# Substitutions in an antibody Fv modelled against an ABM domain-containing protein

## The starting design

The target is an ABM domain-containing protein from Pyrinomonadaceae, and the binder is an antibody Fv. All structures and effects come from computer prediction, with nothing measured in the lab.

Target sequence: MTNNKNIVLIARLKVKKDSVERAKQAALAIVEDSRAEKGCLNYDFHQAIDDESVFIWHETWENEAAIEAHGKSKHFDAFSRQIKDLIDEPLQITLTKMVSEKARINRV

Starting design: VH: EVKLEESGGGLVQPGGSMKLSCVASGFTFDKYRMNWVRQSPEKGLEWVAEIHISLIYEVTYYAESVKGRFTISSDKSKRSVYLQMNNLRAEDTGIYFCSLSDDVGDYWGQGTLVTVSS VL: QAVVTQESALTTSPGETVTLTCRSSTGAVADYPHVNWVQEKPDHLFTGLIGGKLNRVPGVPARFSGSLIGDKAALTITGAQTDDEAIYFCALRSLRSPVFGGGTKLTVL

In silico complex, binder last:
Amino acid sequence: MTNNKNIVLIARLKVKKDSVERAKQAALAIVEDSRAEKGCLNYDFHQAIDDESVFIWHETWENEAAIEAHGKSKHFDAFSRQIKDLIDEPLQITLTKMVSEKARINRV
Amino acid sequence: EVKLEESGGGLVQPGGSMKLSCVASGFTFDKYRMNWVRQSPEKGLEWVAEIHISLIYEVTYYAESVKGRFTISSDKSKRSVYLQMNNLRAEDTGIYFCSLSDDVGDYWGQGTLVTVSS
Amino acid sequence: QAVVTQESALTTSPGETVTLTCRSSTGAVADYPHVNWVQEKPDHLFTGLIGGKLNRVPGVPARFSGSLIGDKAALTITGAQTDDEAIYFCALRSLRSPVFGGGTKLTVL
Repeated sequence: MTNNKNIVLIARLKVKKDSVERAKQAALAIVEDSRAEKGCLNYDFHQAIDDESVFIWHETWENEAAIEAHGKSKHFDAFSRQIKDLIDEPLQITLTKMVSEKARINRV
Repeated sequence: EVKLEESGGGLVQPGGSMKLSCVASGFTFDKYRMNWVRQSPEKGLEWVAEIHISLIYEVTYYAESVKGRFTISSDKSKRSVYLQMNNLRAEDTGIYFCSLSDDVGDYWGQGTLVTVSS
Repeated sequence: QAVVTQESALTTSPGETVTLTCRSSTGAVADYPHVNWVQEKPDHLFTGLIGGKLNRVPGVPARFSGSLIGDKAALTITGAQTDDEAIYFCALRSLRSPVFGGGTKLTVL
């Protein structure tokens, strides 16, 4: 069991219809810096198929300290400032642990 | 200087409701973690609820003992954090403090007494 | 949920150095984003001493210091004074909640 401390963070953002491209580009701009953070094990950014104004992150972090550091990072602060007036609803964050045993995962 | 002032406590019967307020000053009220913590002789200090405000999210957390009964909220224009307490029980009796903690500081109000008794 | 454990009571004398400790049932204290120390005096007067990153809260006397020792958090009072007699709580904060210890009653005789 290699992930008993790992935390999977699921985040959902809904933006204003006229702000989809600006929000998407702002989020894309921090993907590589986020992936480079200590304790970041996975950081994937998604757009909903049936509603382009909805974005979802699937992130895996070693521990809660790594998540705290991400939230205080310069790139997350810059992202937050770029999108604060573009969002339709506050970002929704859910912390989870994987409860299924051994998964087969294809990376994209 | 950070200052926190609680109000709204008092005597209430079991099953009743009460709303506590915490007025905050001395820091930028746009990103913060504010908590309600209660103290009782039986349990000592017990965390009750937290509100975490950032530029793009607001997240609330509750102790298991109060989930579904208590709601923490904030009003940025009034620089206030609230605790709405419903379906109160005798074990909710205690002194309720709001507190602000960050990397450098740890600040507490003076507390407001909540007594749940029939 | 984690259980945070502290000494129930300690006794020291004026001028002595005393160390209070704080441990978590679920792992090393260093795994928590924040560790805080708070002093309680009569009548329920709480004063933060050590902030979340083990920094001394502004205005707190220099004799108070926070540190990590092994898997525990520590509050050290160097040169205890009679008015340091109080109850001291540690709090370990995760992303979802702080958890308080039971408090250490420090007696200074």

Numbering runs sequentially along each chain. In CDR-H2, heavy-chain Leu55, Ile56 and Tyr57 cover a largely nonpolar target patch that includes Phe76, Phe79, Ile83, Leu91 and Ile93. Heavy-chain Lys31, Arg33 and Asp103 form salt bridges with target Asp77, Glu68 and Lys72, respectively. Light-chain Pro33 and Leu95 rest against the target helix carrying Glu64 and Glu68, while light-chain Asp31 pairs with target Lys5.

Each variant is compared with the template, the best design so far.

## Variant 1: heavy-chain Lys31 to Arg

Changing Lys31 to Arg in CDR-H1 leaves predicted binding about the same. Lysine pairs with target Asp77 but sits near the like charge of target Arg81. Arginine keeps the salt bridge and adds a hydrogen bond to the target's Gly71 backbone, without evident benefit. Lysine stays.

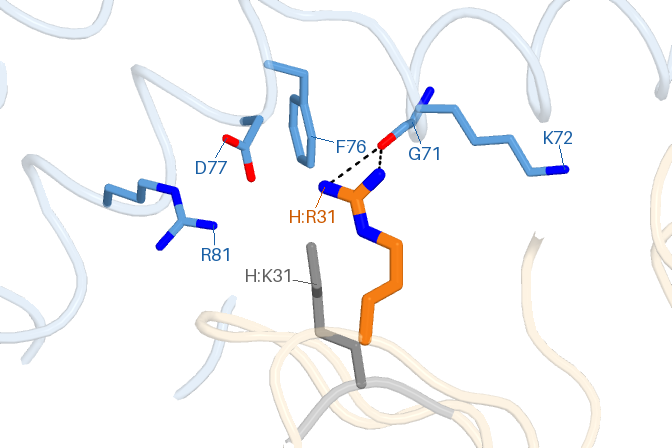
Heavy-chain Lys31 to Arg near target Gly71, Asp77 and Arg81, with the old side chain gray, the new one orange and target residues blue. Dashes in these pictures mark polar contacts in a single prediction; only those that persist from model to model count as bonds in the text.

## Variant 2: light-chain Pro33 to Leu and Ser94 to Thr

Together, Pro33 to Leu in CDR-L1 and Ser94 to Thr in CDR-L3 are predicted to strengthen binding. Proline lies against target Glu64 and Glu68, and leucine also reaches Ala65. Residue 94 only grazes target Glu64 in either form. Light-chain Asp31 loses its salt bridge with target Lys5.

Wider nonpolar coverage of the helix is a plausible cause, though this variant cannot separate the substitutions. Both enter the template.

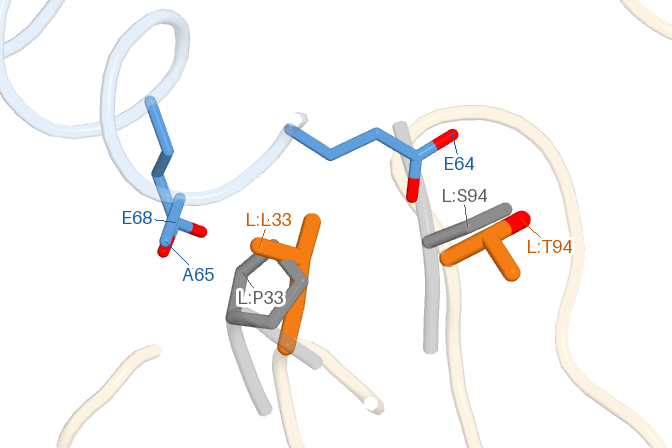
Light-chain Pro33 to Leu and Ser94 to Thr, with target Glu64, Ala65 and Glu68.

## Variant 3: heavy-chain Lys31 to Arg

On the updated template, Lys31 to Arg ranks about level. The salt bridge with target Asp77 persists, this time without the bond to Gly71. Either positive side chain appears adequate, and lysine remains.

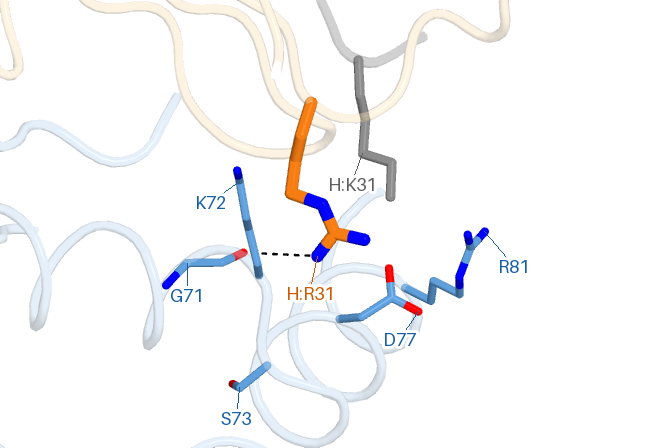
Heavy-chain Lys31 to Arg, with target Lys72, Asp77 and Arg81.

## Variant 4: heavy-chain Lys31 to Phe and light-chain Leu95 to Phe

Placing Phe at heavy-chain 31 and light-chain 95 brings a large predicted loss. Heavy-chain Phe31 touches target Lys72 but has no charge to pair with Asp77. In CDR-L3, light-chain Phe95 keeps leucine's backbone hydrogen bond and packing with target Glu64, but trades target Ile67 for target Leu95. The lost salt bridge, the bulkier ring at 95, or both could be responsible. Neither substitution is kept.

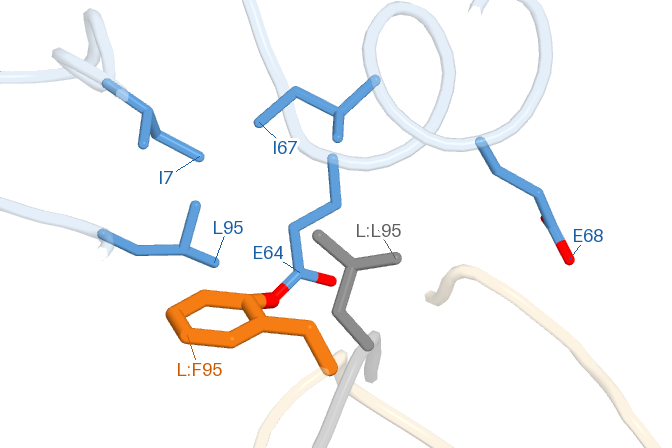
Light-chain Leu95 to Phe, with target Glu64, Ile67, Glu68 and Leu95.

## Variant 5: heavy-chain Tyr57 to Pro

With Tyr57 to Pro in CDR-H2, predicted affinity decreases sharply. Tyrosine nestles against target Phe76, Leu91 and Ile93, whereas the proline variant cannot be placed reliably on the target. Proline removes the aromatic surface and restricts the backbone, which may also disturb neighbouring heavy-chain Ile56. Tyrosine stays.

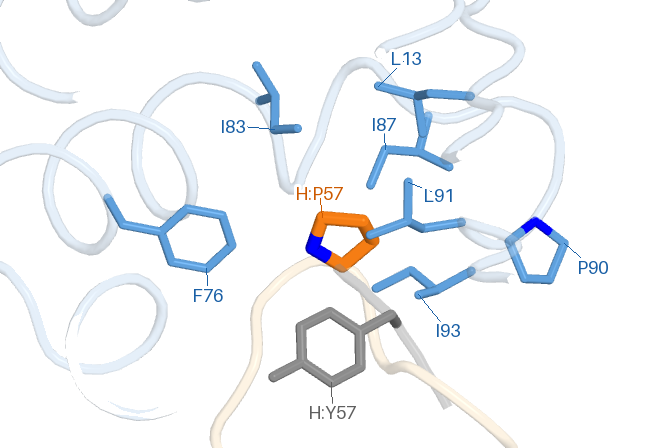
Heavy-chain Tyr57 to Pro, with target Phe76, Leu91 and Ile93.

## Variant 6: heavy-chain Tyr57 to Pro and light-chain Leu95 to Val

Combining heavy-chain Tyr57 to Pro with light-chain Leu95 to Val ranks far worse. Again the binding position is too uncertain for new contacts to be read. Proline alone already does this, so the effect of the shorter valine is unknown. Both are discarded.

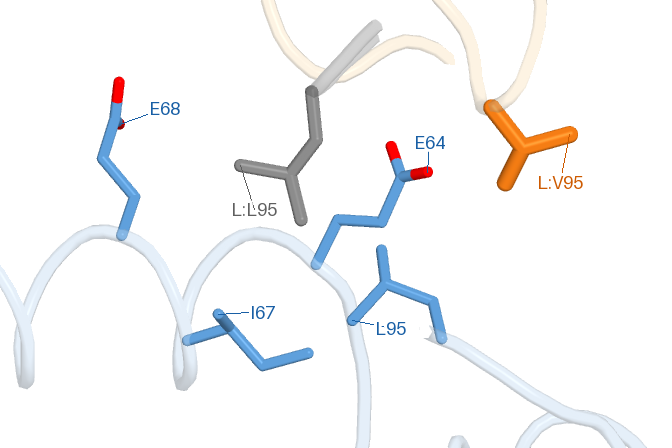
Light-chain Leu95 to Val, laid onto the earlier design's pose, with target Glu64, Ile67, Glu68 and Leu95.

## Variant 7: light-chain Pro98 to Met

Pro98 to Met in CDR-L3 gives a predicted gain. Neither residue makes lasting contact with the target, but light-chain His34 now packs against target Glu68. The effect is probably indirect: replacing a rigid proline may let nearby loops settle differently. Met98 joins the template.

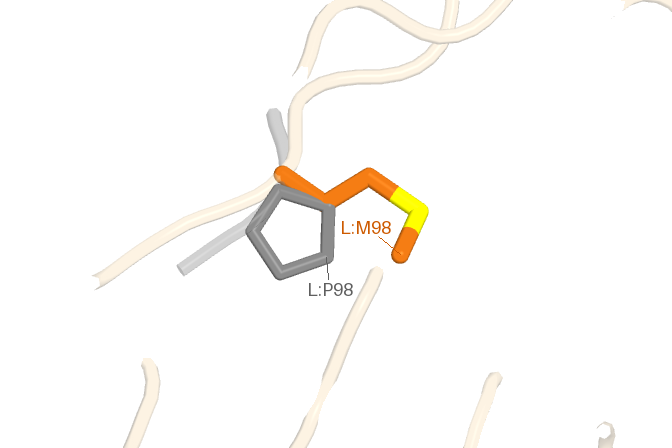
Light-chain Pro98 to Met, with no target residue close enough to be drawn.

## Variant 8: heavy-chain Tyr57 to Phe

Predicted affinity holds steady when Tyr57 becomes Phe. The ring still meets target Phe76, Leu91 and Ile93, suggesting that this nonpolar patch has little use for tyrosine's hydroxyl. The template keeps tyrosine.

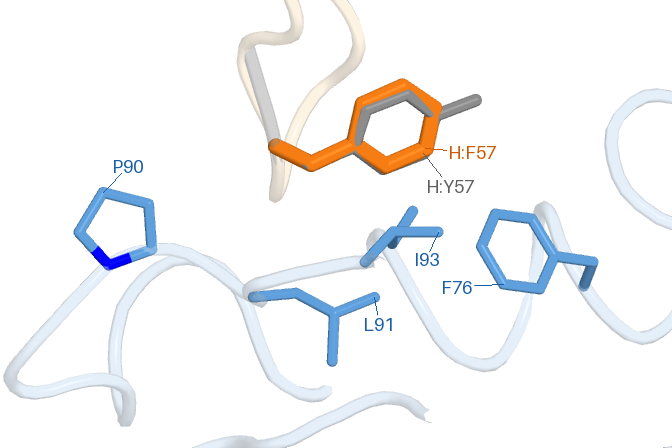
Heavy-chain Tyr57 to Phe, with target Phe76, Pro90, Leu91 and Ile93.

## Variant 9: heavy-chain Asp30 to Glu and light-chain Arg96 to Thr

Heavy-chain Asp30 to Glu with light-chain Arg96 to Thr is predicted to be neutral. In CDR-H1, the longer glutamate reaches target Arg81 for a salt bridge that aspartate lacks. In CDR-L3, arginine brushes target Glu64 and Leu95, and threonine only the latter. Light-chain His34 loses its packing against target Glu68. These changes may cancel, or each may matter little. Neither substitution is adopted.

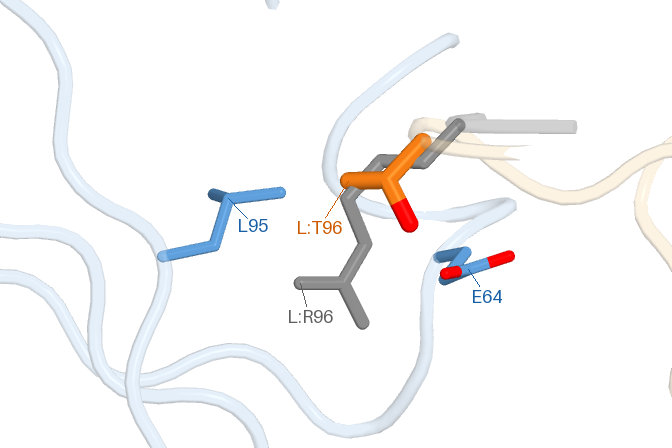
Light-chain Arg96 to Thr, with target Glu64 and Leu95.

## Variant 10: light-chain Leu95 to Pro

Leu95 to Pro is predicted to weaken binding. Proline still touches target Glu64, but the backbone hydrogen bond to it disappears, as does contact with target Ile67. Light-chain His34 also stops packing against target Glu68. Proline has no backbone NH to donate and less reach than leucine, which likely explains the loss. Leucine stays.

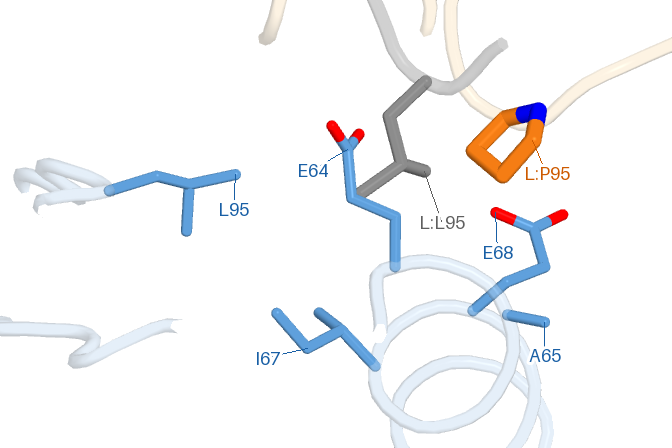
Light-chain Leu95 to Pro, with target Glu64, Ile67 and Glu68.

## Variant 11: heavy-chain Tyr57 to Phe and light-chain His34 to Phe

Heavy-chain Tyr57 to Phe plus light-chain His34 to Phe ranks alongside the template. Heavy-chain Phe57 preserves tyrosine's contacts. In CDR-L1, Phe34 lies against target Glu68 but cannot make histidine's hydrogen bond to it. Heavy-chain Arg33 regains its salt bridge with that glutamate, perhaps compensating. The template is unchanged.

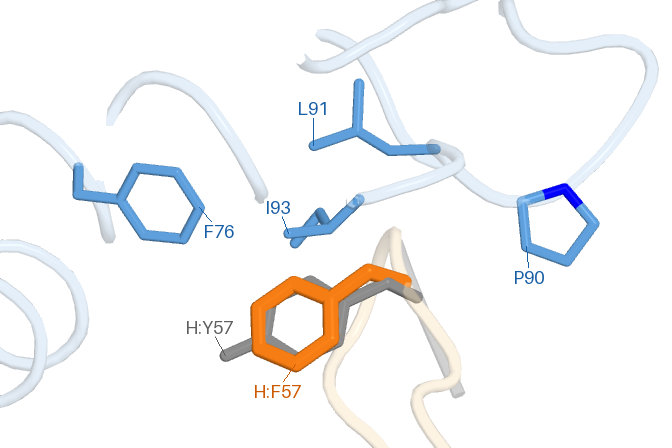
Heavy-chain Tyr57 to Phe, with target Phe76, Leu91 and Ile93.

## Variant 12: light-chain Thr94 to Ser

Returning Thr94 to Ser makes no clear difference to predicted binding. Both side chains just skim target Glu64. Threonine's methyl seems dispensable, which points to light-chain Leu33 as the likelier source of the gain in variant 2. Threonine is retained.

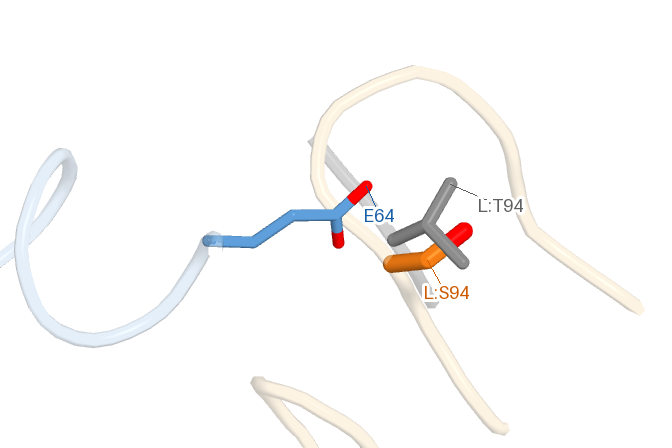
Light-chain Thr94 to Ser, with target Glu64.

## Variant 13: heavy-chain Tyr57 to Phe and Gly105 to Asn

Tyr57 to Phe together with Gly105 to Asn yields neither a predicted gain nor a loss. Phenylalanine again covers target Phe76, Leu91 and Ile93. Position 105, in CDR-H3, has no consistent target contact with either residue and appears to tolerate a small polar side chain. Neither is carried forward.

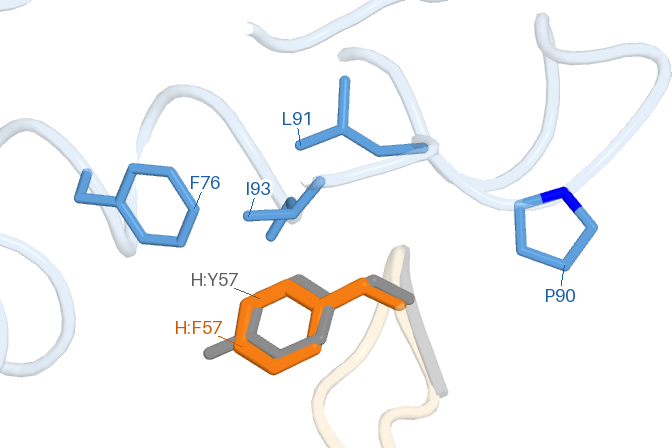
Heavy-chain Tyr57 to Phe, with target Phe76, Pro90, Leu91 and Ile93.

## Variant 14: heavy-chain Leu55 to Val and light-chain Leu33 to Phe

Heavy-chain Leu55 to Val with light-chain Leu33 to Phe is predicted to weaken binding greatly. Heavy-chain Val55 keeps target Ser80 but exchanges Arg81 for Lys84. Light-chain Phe33 retains only target Glu68, giving up Glu64 and Ala65, and light-chain His34 loses both its hydrogen bond and its packing with Glu68.

Added salt bridges, from heavy-chain Arg33 to target Glu68 and light-chain Arg96 to target Glu64, do not offset this. The ring may fit the helix poorly, but valine could share the blame. Both leucines stay.

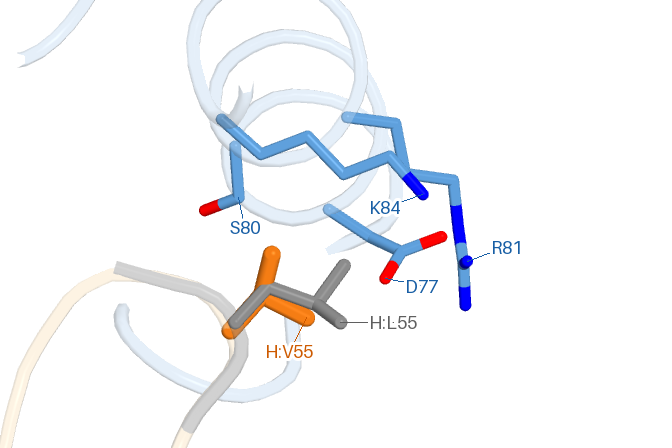
Heavy-chain Leu55 to Val, with target Ser80, Arg81 and Lys84.

## Variant 15: light-chain Tyr32 to Leu

Tyr32 to Leu in CDR-L1 ranks worse. Neither residue holds a regular target contact, yet adjacent light-chain Leu33 loses touch with target Glu64. Tyrosine may support the loop shape that positions Leu33, and it remains in the template.

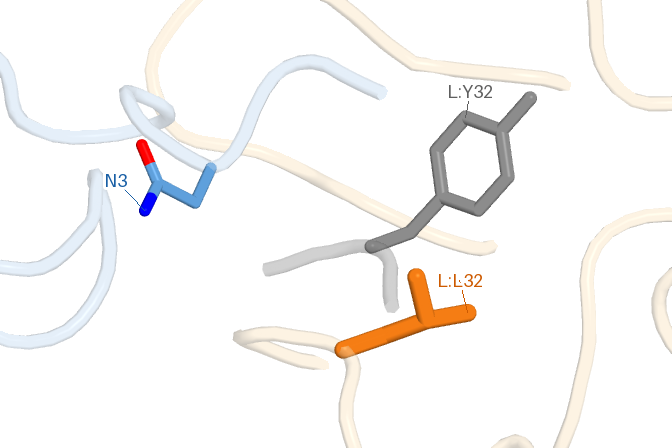
Light-chain Tyr32 to Leu, with target Asn3.

## Variant 16: light-chain Asp31 to Glu

For Asp31 to Glu in CDR-L1, predicted affinity is essentially unchanged. Aspartate no longer engages the target in this template, and the longer glutamate does not restore the original salt bridge with target Lys5. Aspartate stays.

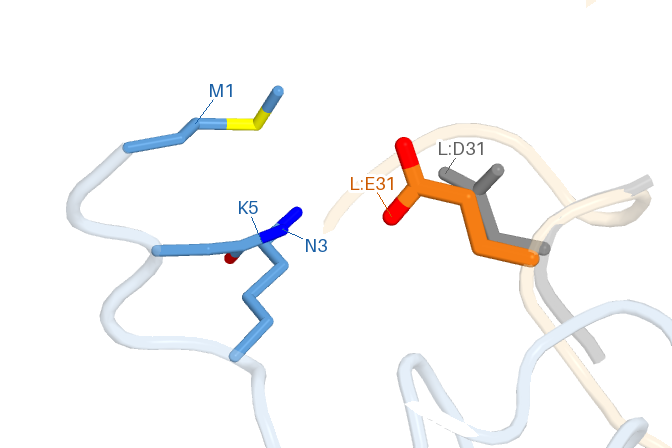
Light-chain Asp31 to Glu, with target Met1, Asn3 and Lys5.

## The resulting design

The best design is variant 7, carrying light-chain Pro33 to Leu, Ser94 to Thr and Pro98 to Met. It ranks better than the start, and its interface is predicted with confidence.

Final design: VH: EVKLEESGGGLVQPGGSMKLSCVASGFTFDKYRMNWVRQSPEKGLEWVAEIHISLIYEVTYYAESVKGRFTISSDKSKRSVYLQMNNLRAEDTGIYFCSLSDDVGDYWGQGTLVTVSS VL: QAVVTQESALTTSPGETVTLTCRSSTGAVADYLHVNWVQEKPDHLFTGLIGGKLNRVPGVPARFSGSLIGDKAALTITGAQTDDEAIYFCALRTLRSMVFGGGTKLTVL

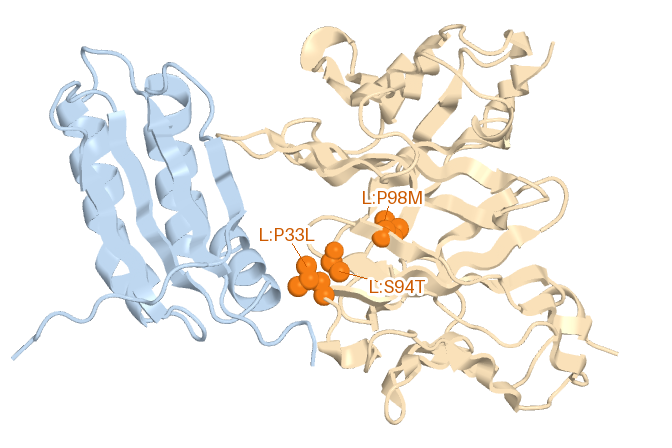
The whole final complex, with the target pale blue, the binder pale orange and side chains that differ from the start as orange spheres.

## What this target wants

The predictions favor an aromatic ring, Tyr or Phe, at heavy-chain 57 against target Phe76, Leu91 and Ile93. Beside it, heavy-chain Leu55 covers target Ser80 and Arg81. Heavy-chain Ile56, never varied, packs against target Phe79 and Ile83 and forms a backbone hydrogen bond with Leu91. Lys or Arg at heavy-chain 31 suits target Asp77, and heavy-chain Asp103, also unvaried, pairs with target Lys72.

On the target helix from Glu64 to Glu68, the models favor leucines at light-chain 33 and 95, the latter with its backbone hydrogen bond intact. Light-chain His34 meets target Glu68, although Phe appears tolerated. Light-chain Tyr32 and Met98 seem to help indirectly.

The predictions argue against proline at heavy-chain 57 or light-chain 95 and 98, and against leucine at light-chain 32. Phe at heavy-chain 31 or light-chain 33 or 95, and Val at heavy-chain 55, are suspect, though each appears only in a double substitution. Extra salt bridges never accompany a predicted gain here, so close packing and loop shape look like the better priorities.